User: My target is Holo, from Actinomycetes: MTQQTTAPIDVIKEWILGKHEDRTDVAADEDLIENRLVDSLSFVEFVFLIEETAGVEIDLDNLDINDVRTLDAIEKRFLAG

My starting antibody Fv is: VH: QVQLQESGPGLVKPSETLSLTCTVSGFSDGIFSSNWVRQAPGKGLEWLGVIHGRRYTNYNTPFTSRLTISVDTSKNQFSLKLSSVTAADTAVYYCARRAPGEDEHWGQGTLVTVSS VL: EIVLTQSPDFQSVTPKEKVTITCRASQSVGRSLHWYQQKPDQSPKLLIKHVSTLESGIPSRFSGSGSGTDFTLTINSLEAEDAATYYCQQRSLWRVTFGQGTKLEIK

How does it sit on the target?

Expert: All structures and binding outcomes here are computed predictions, not measurements. With each chain numbered sequentially, heavy-chain Ile31 rests against target Glu45, Phe48 and Leu49. Target Glu52 takes a hydrogen bond from heavy-chain Ser33 and a salt bridge from heavy-chain Arg98, while heavy-chain Arg55 and Tyr56 engage target Glu14. Light-chain Trp94 lies against target Pro8 and Thr53.

User: Explain briefly how heavy-chain A99V with light-chain H50R changes binding.

Expert: The pair sharply erodes predicted binding. Beforehand, heavy-chain Ala99 grazes target Phe48 and light-chain His50 leans on target Glu57. Arginine might seem suited to that glutamate, but the variant has no reliable pose, so contacts cannot explain the loss. The starting design stays.

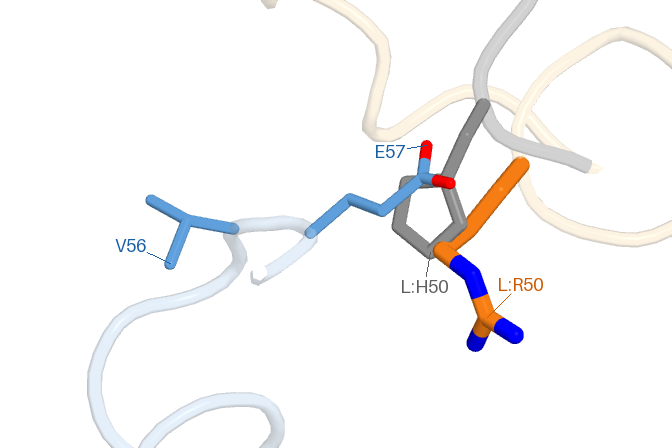
Light-chain H50R near target Val56 and Glu57, with the old side chain gray, the new one orange and target residues blue. These views use one predicted model apiece and draw its polar contacts as dashes; the text goes by what most predictions agree on, which may be fewer bonds.

User: What do heavy-chain R55Y and light-chain W94F do to affinity?

Expert: They raise predicted affinity, and both carry forward. Heavy-chain Tyr55 packs against target Glu14 where arginine formed a salt bridge. Light-chain Phe94 keeps target Pro8 and Thr53 and adds Leu79, a suitable partner for a nonpolar ring. Heavy-chain Thr57 also gains a backbone hydrogen bond to target Thr5. This round cannot credit either replacement alone.

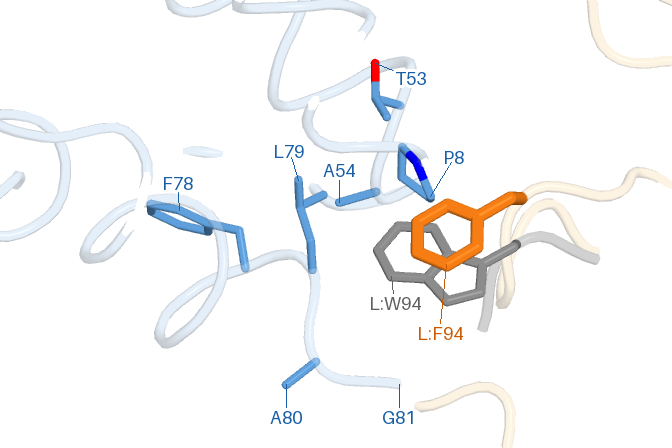
Light-chain W94F near target Pro8, Thr53 and Leu79.

User: Would ordering heavy-chain Y56R with R98N give me a better binder?

Expert: No, it is predicted to be far worse, with no dependable pose. Heavy-chain Tyr56 had touched target Val11, and heavy-chain Arg98 had lain against target Phe48 while pairing with Glu52. Short, neutral asparagine cannot make that salt bridge, which may contribute.

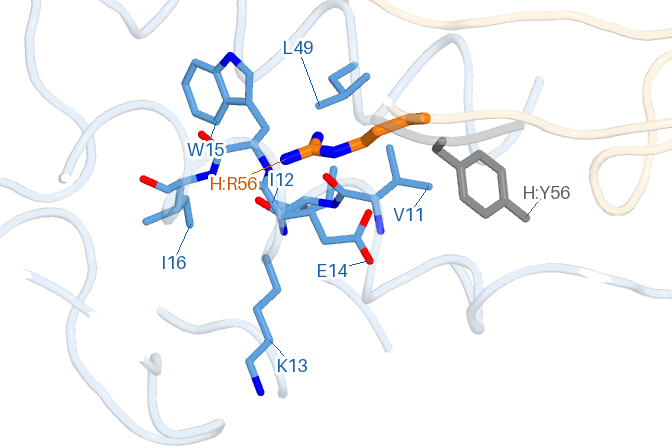
Heavy-chain Y56R, laid onto the earlier pose, near target Val11, Glu14 and Trp15.

User: How do heavy-chain I31T and Y55W change binding?

Expert: They weaken it in the model. Heavy-chain Thr31 hydrogen-bonds to target Trp15 and Glu45 but gives up isoleucine's contact with Leu49. Heavy-chain Trp55 reaches target Trp15 as well as Glu14, and the bond to target Thr5 disappears. The new polar contacts may not repay the lost nonpolar packing, though either replacement could be responsible.

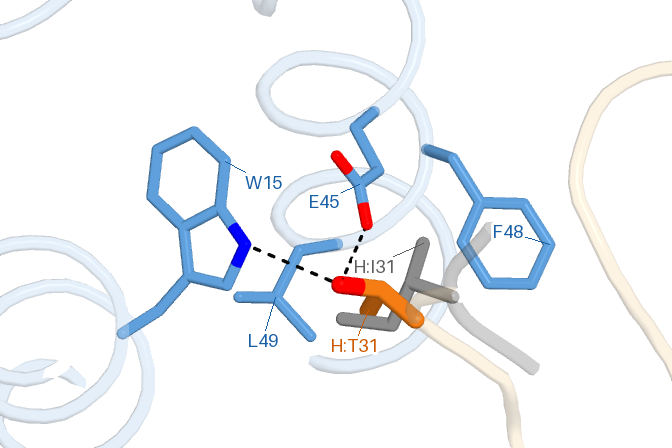
Heavy-chain I31T among target Trp15, Glu45, Phe48 and Leu49.

User: What happens to affinity with heavy-chain D29N and Y56R?

Expert: Computed affinity falls. Heavy-chain Asp29 only brushes target Glu45, and asparagine makes no lasting contact. Heavy-chain Arg56 keeps target Val11, adds Gln3 and Thr6, and forms a salt bridge with Glu14, while the bond to target Thr5 is lost. A new charge pair evidently guarantees no gain.

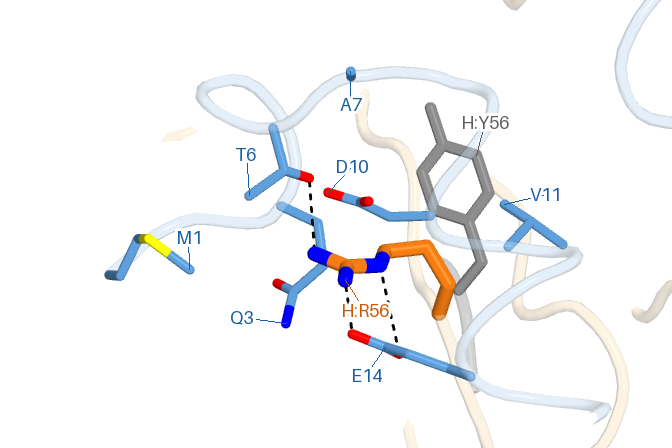
Heavy-chain Y56R near target Gln3, Thr6, Val11 and Glu14.

User: Would heavy-chain N58T with light-chain R91Y be a better binder?

Expert: No, a much worse one is expected. Heavy-chain Asn58 has no steady contact, and light-chain Arg91 only skims target Ala54 and Gly55. The variant cannot be placed confidently, and those sparse contacts do not explain why.

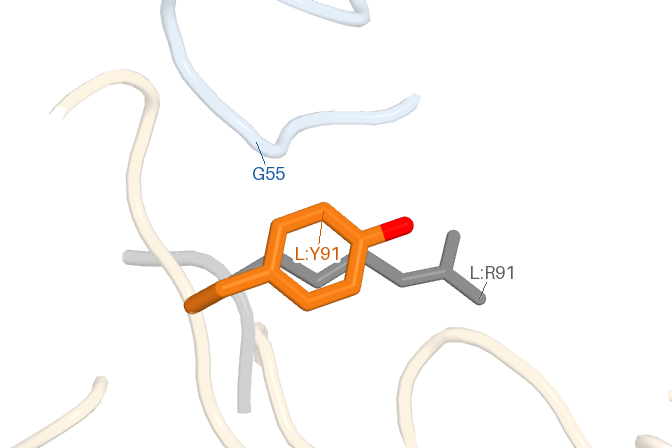
Light-chain R91Y, laid onto the earlier pose, beside target Gly55.

User: Tell me how heavy-chain Y59K and light-chain F94Y change binding.

Expert: They leave predicted binding about as is, so neither is kept. Heavy-chain Lys59 loses tyrosine's contact with target Gln4. Light-chain Tyr94 preserves the ring's packing and adds a hydrogen bond to the backbone of target Leu79, while the bond to target Thr5 goes. Gains and losses may cancel, or each may matter little.

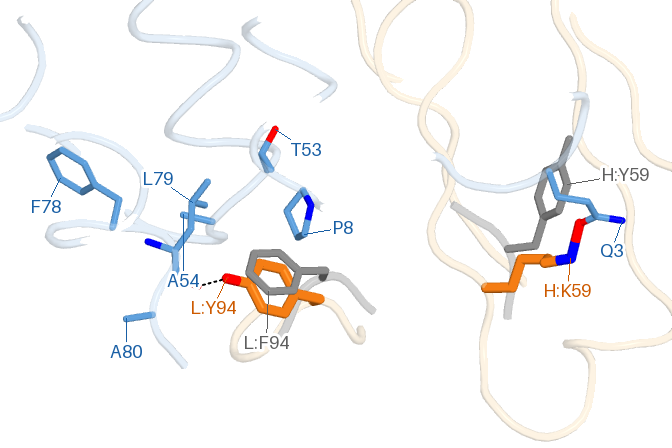
Light-chain F94Y and heavy-chain Y59K with target Gln3, Pro8, Thr53 and Leu79.

User: What do heavy-chain I31L and Y55R do to affinity?

Expert: They lower modelled affinity. The pose shifts, and heavy-chain Leu31 loses isoleucine's hold on target Glu45, Phe48 and Leu49. Heavy-chain Arg55 forms a salt bridge with target Glu14, as does light-chain Arg31 with target Glu57. Isoleucine's branching may fit that patch better, but the accompanying replacement clouds the inference.

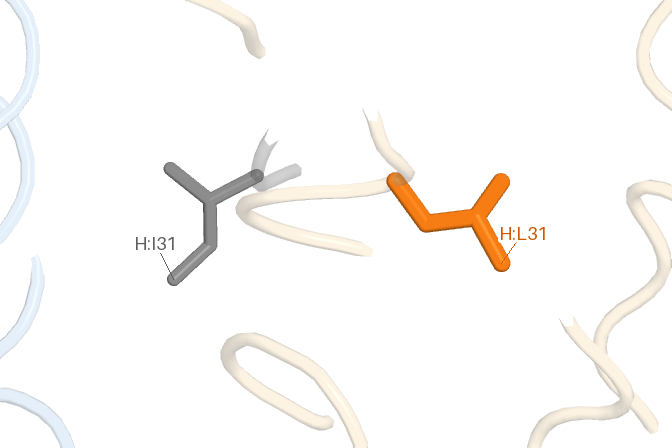
Heavy-chain I31L, with the old binder laid onto the new pose and no target residue close enough to draw.

User: Would ordering heavy-chain G30K with S33E improve on what I have?

Expert: No, predicted binding is far worse, and no trustworthy pose emerges. Heavy-chain Gly30 had just reached target Glu45, while heavy-chain Ser33 had hydrogen-bonded to target Glu52. Replacing that small donor with glutamate plausibly brings both crowding and charge repulsion, although the lysine may also hurt.

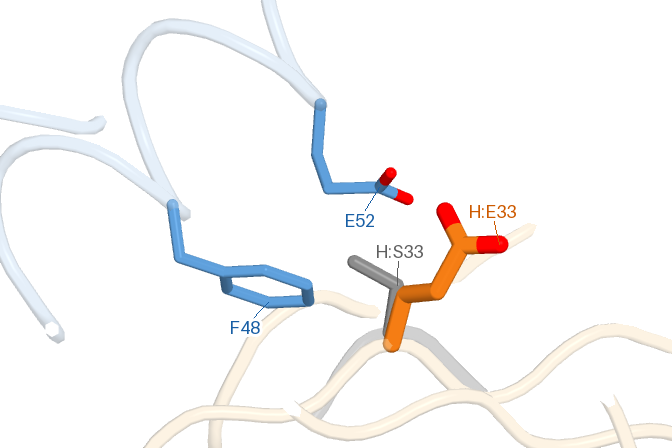
Heavy-chain S33E, laid onto the earlier pose, near target Phe48 and Glu52.

User: How does light-chain S32M alone change binding?

Expert: It erodes predicted binding. The serine hydrogen-bonds to the backbone of target Gly55, whereas methionine spreads over Gly55, Val56 and Glu57 without that bond. Even with new contacts elsewhere, including a salt bridge from light-chain Arg31 to target Glu57, the exchange does not pay. This loop seems to prefer a small polar partner.

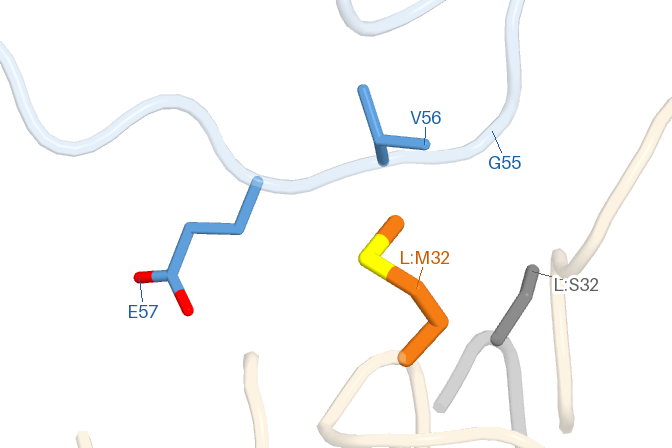
Light-chain S32M beside target Gly55, Val56 and Glu57.

User: What does heavy-chain H52L do to affinity?

Expert: It raises computed affinity and joins the best design so far. Like histidine, leucine touches target Leu49 and Glu52, and its nonpolar side chain probably suits Leu49 and the glutamate's carbon stem better. Heavy-chain Ser33 now meets target Phe48, and light-chain Phe94 gains a backbone hydrogen bond with target Thr53 while leaving Pro8. The heavy-chain backbone bonds to target Glu45 and Thr5 are lost.

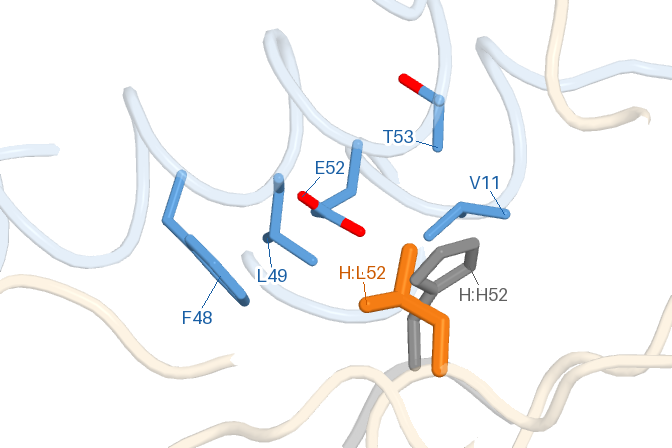
Heavy-chain H52L near target Phe48, Leu49 and Glu52.

User: Would heavy-chain P100V with light-chain F94W give me a better binder?

Expert: Yes, a better one is predicted, and both carry forward. Heavy-chain Val100 extends proline's contact with target Phe48 to Val44. Light-chain Trp94 keeps target Thr53 and adds Thr6 and Val11. Heavy-chain Tyr56 also bonds to the backbone of target Trp15, and heavy-chain Tyr59 meets target Gln3. Broader nonpolar coverage is a plausible reason, though this round cannot divide the credit.

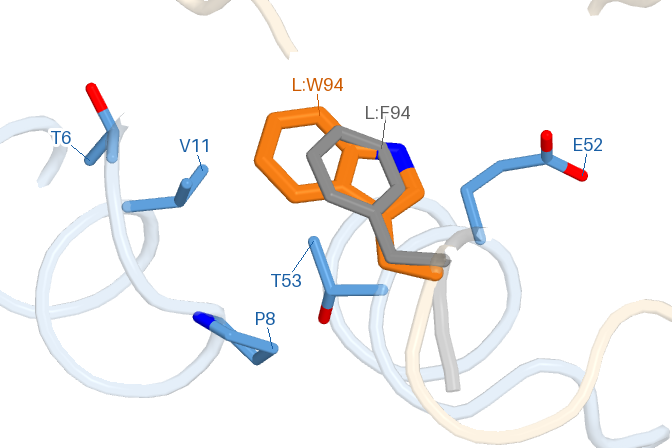
Light-chain F94W near target Thr6, Val11 and Thr53.

User: Explain how heavy-chain A99W and light-chain W94T change binding.

Expert: They greatly weaken modelled binding. The pose shifts: light-chain Thr94 leaves target Thr6, Val11 and Thr53 for Leu60 and Asp61, and heavy-chain Leu52 loses target Phe48 and Leu49. Heavy-chain Trp99 finds no stable contact where alanine grazed target Phe48. Added bulk at one site, a missing ring at the other, or both may unseat the antibody.

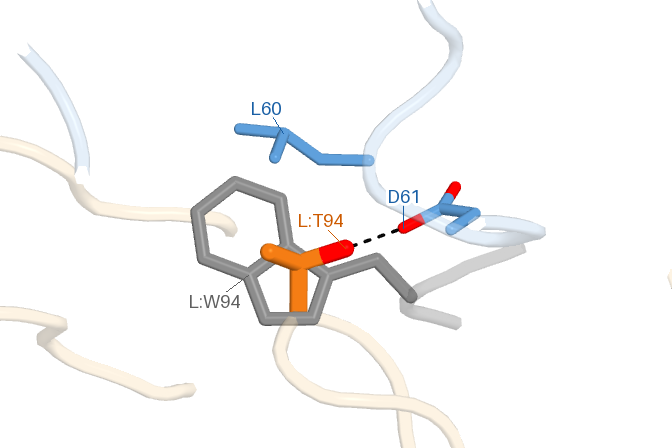
Light-chain W94T, with the old binder laid onto the new pose, near target Leu60 and Asp61.

User: What is the effect of heavy-chain G53E on affinity?

Expert: Predicted affinity drops. Glycine makes no steady contact and glutamate scarcely reaches target Trp15, but neighbouring heavy-chain Leu52 loses target Phe48. The loop may need glycine's small size or flexibility to position that leucine.

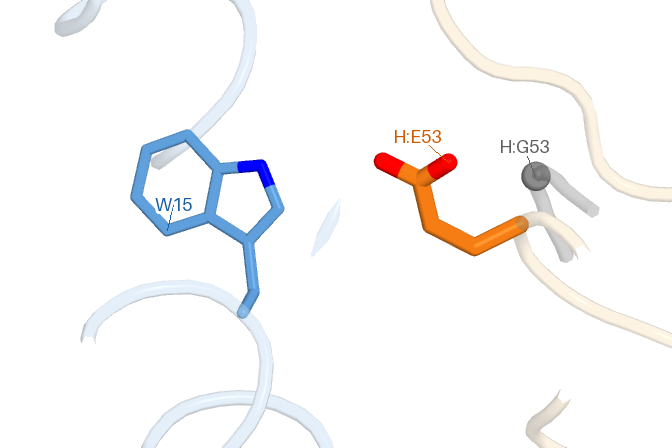
Heavy-chain G53E beside target Trp15.

User: Would ordering heavy-chain Y55R alone give me a better binder?

Expert: No, a far worse one, by the prediction. Neither residue holds a steady target contact in this setting, so direct contacts do not explain it. Heavy-chain Arg98 loses its packing against target Glu52, and light-chain Trp94 loses target Thr6, suggesting that tyrosine supports the interface indirectly.

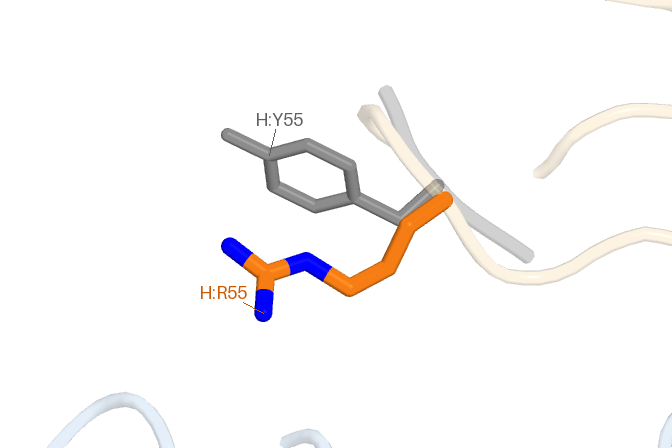
Heavy-chain Y55R, with no target residue near enough to draw.

User: How do heavy-chain G53E and V100P together change binding?

Expert: They cut predicted binding severely. Heavy-chain Pro100 keeps target Phe48 but trades Val44 for Glu45. Heavy-chain Leu52 again loses target Phe48, and hydrogen bonds to the backbones of target Trp15 and Thr6 vanish. Since heavy-chain G53E alone costs less, valine appears preferable to proline, at least in this combination.

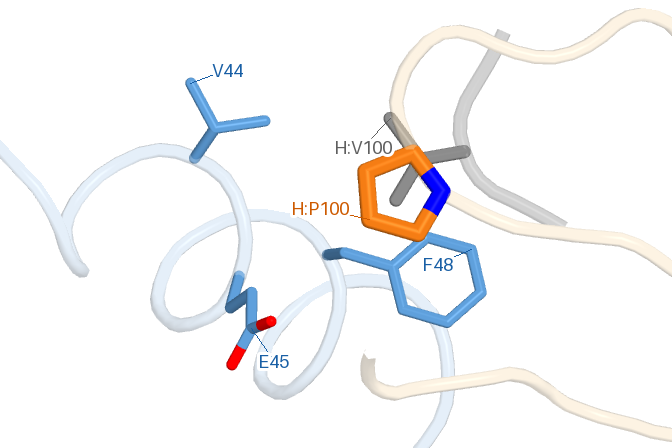
Heavy-chain V100P near target Val44, Glu45 and Phe48.

User: What do heavy-chain T57Q and light-chain W94T do to affinity?

Expert: They lower expected affinity. Heavy-chain Gln57 loses threonine's backbone pairing with target Thr6 and only grazes Gln3 and Gln4. Light-chain Thr94 retains target Thr53 but not Thr6 or Val11, presumably being too small to span them. Heavy-chain Leu52 also trades target Phe48 for Val11. Either replacement may bear the cost.

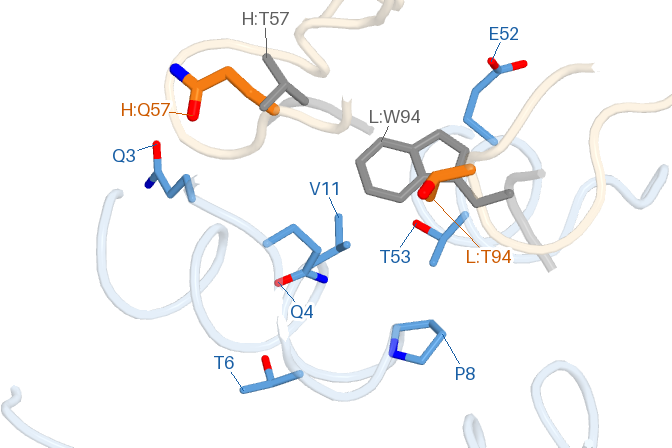
Light-chain W94T and heavy-chain T57Q with target Gln3, Gln4, Thr6, Val11 and Thr53.

User: Which design is best overall?

Expert: The one from the twelfth round, predicted to bind far better than the start, with a confidently modelled interface. It carries heavy-chain H52L, R55Y and P100V, with light-chain Trp94 as at the start: VH: QVQLQESGPGLVKPSETLSLTCTVSGFSDGIFSSNWVRQAPGKGLEWLGVILGRYYTNYNTPFTSRLTISVDTSKNQFSLKLSSVTAADTAVYYCARRAVGEDEHWGQGTLVTVSS VL: EIVLTQSPDFQSVTPKEKVTITCRASQSVGRSLHWYQQKPDQSPKLLIKHVSTLESGIPSRFSGSGSGTDFTLTINSLEAEDAATYYCQQRSLWRVTFGQGTKLEIK

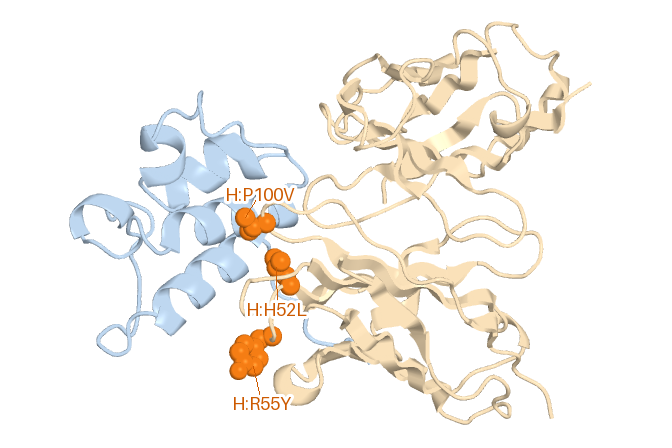
The whole final complex, with the target pale blue, the binder pale orange and side chains differing from the start as orange spheres.

User: What does this target want from a binder?

Expert: The predictions favor branched nonpolar side chains on the target's helical patch of Val44, Phe48 and Leu49, supplied by heavy-chain Ile31, Leu52 and Val100. Of these, only the leucine is supported by a single replacement. Beside that patch, target Glu52 appears well served by a small hydrogen-bond donor and a positive charge, heavy-chain Ser33 and Arg98.

They also favor an aromatic ring at light-chain position 94 against target Thr53, and small, polar light-chain Ser32 at the backbone of target Gly55. Heavy-chain Tyr56 covers target Val11, Glu14 and Trp15, while heavy-chain Thr57 pairs backbones with target Thr6. Heavy-chain Gly53 and Tyr55 are worth keeping despite lacking steady contacts.

The predictions disfavor heavy-chain Glu53 and Arg55 and light-chain Met32, each tested alone. Paired replacements also caution against heavy-chain Glu33 and Arg56 and light-chain Thr94. Across these variants, preserving nonpolar packing looks a better guide to predicted binding than adding salt bridges.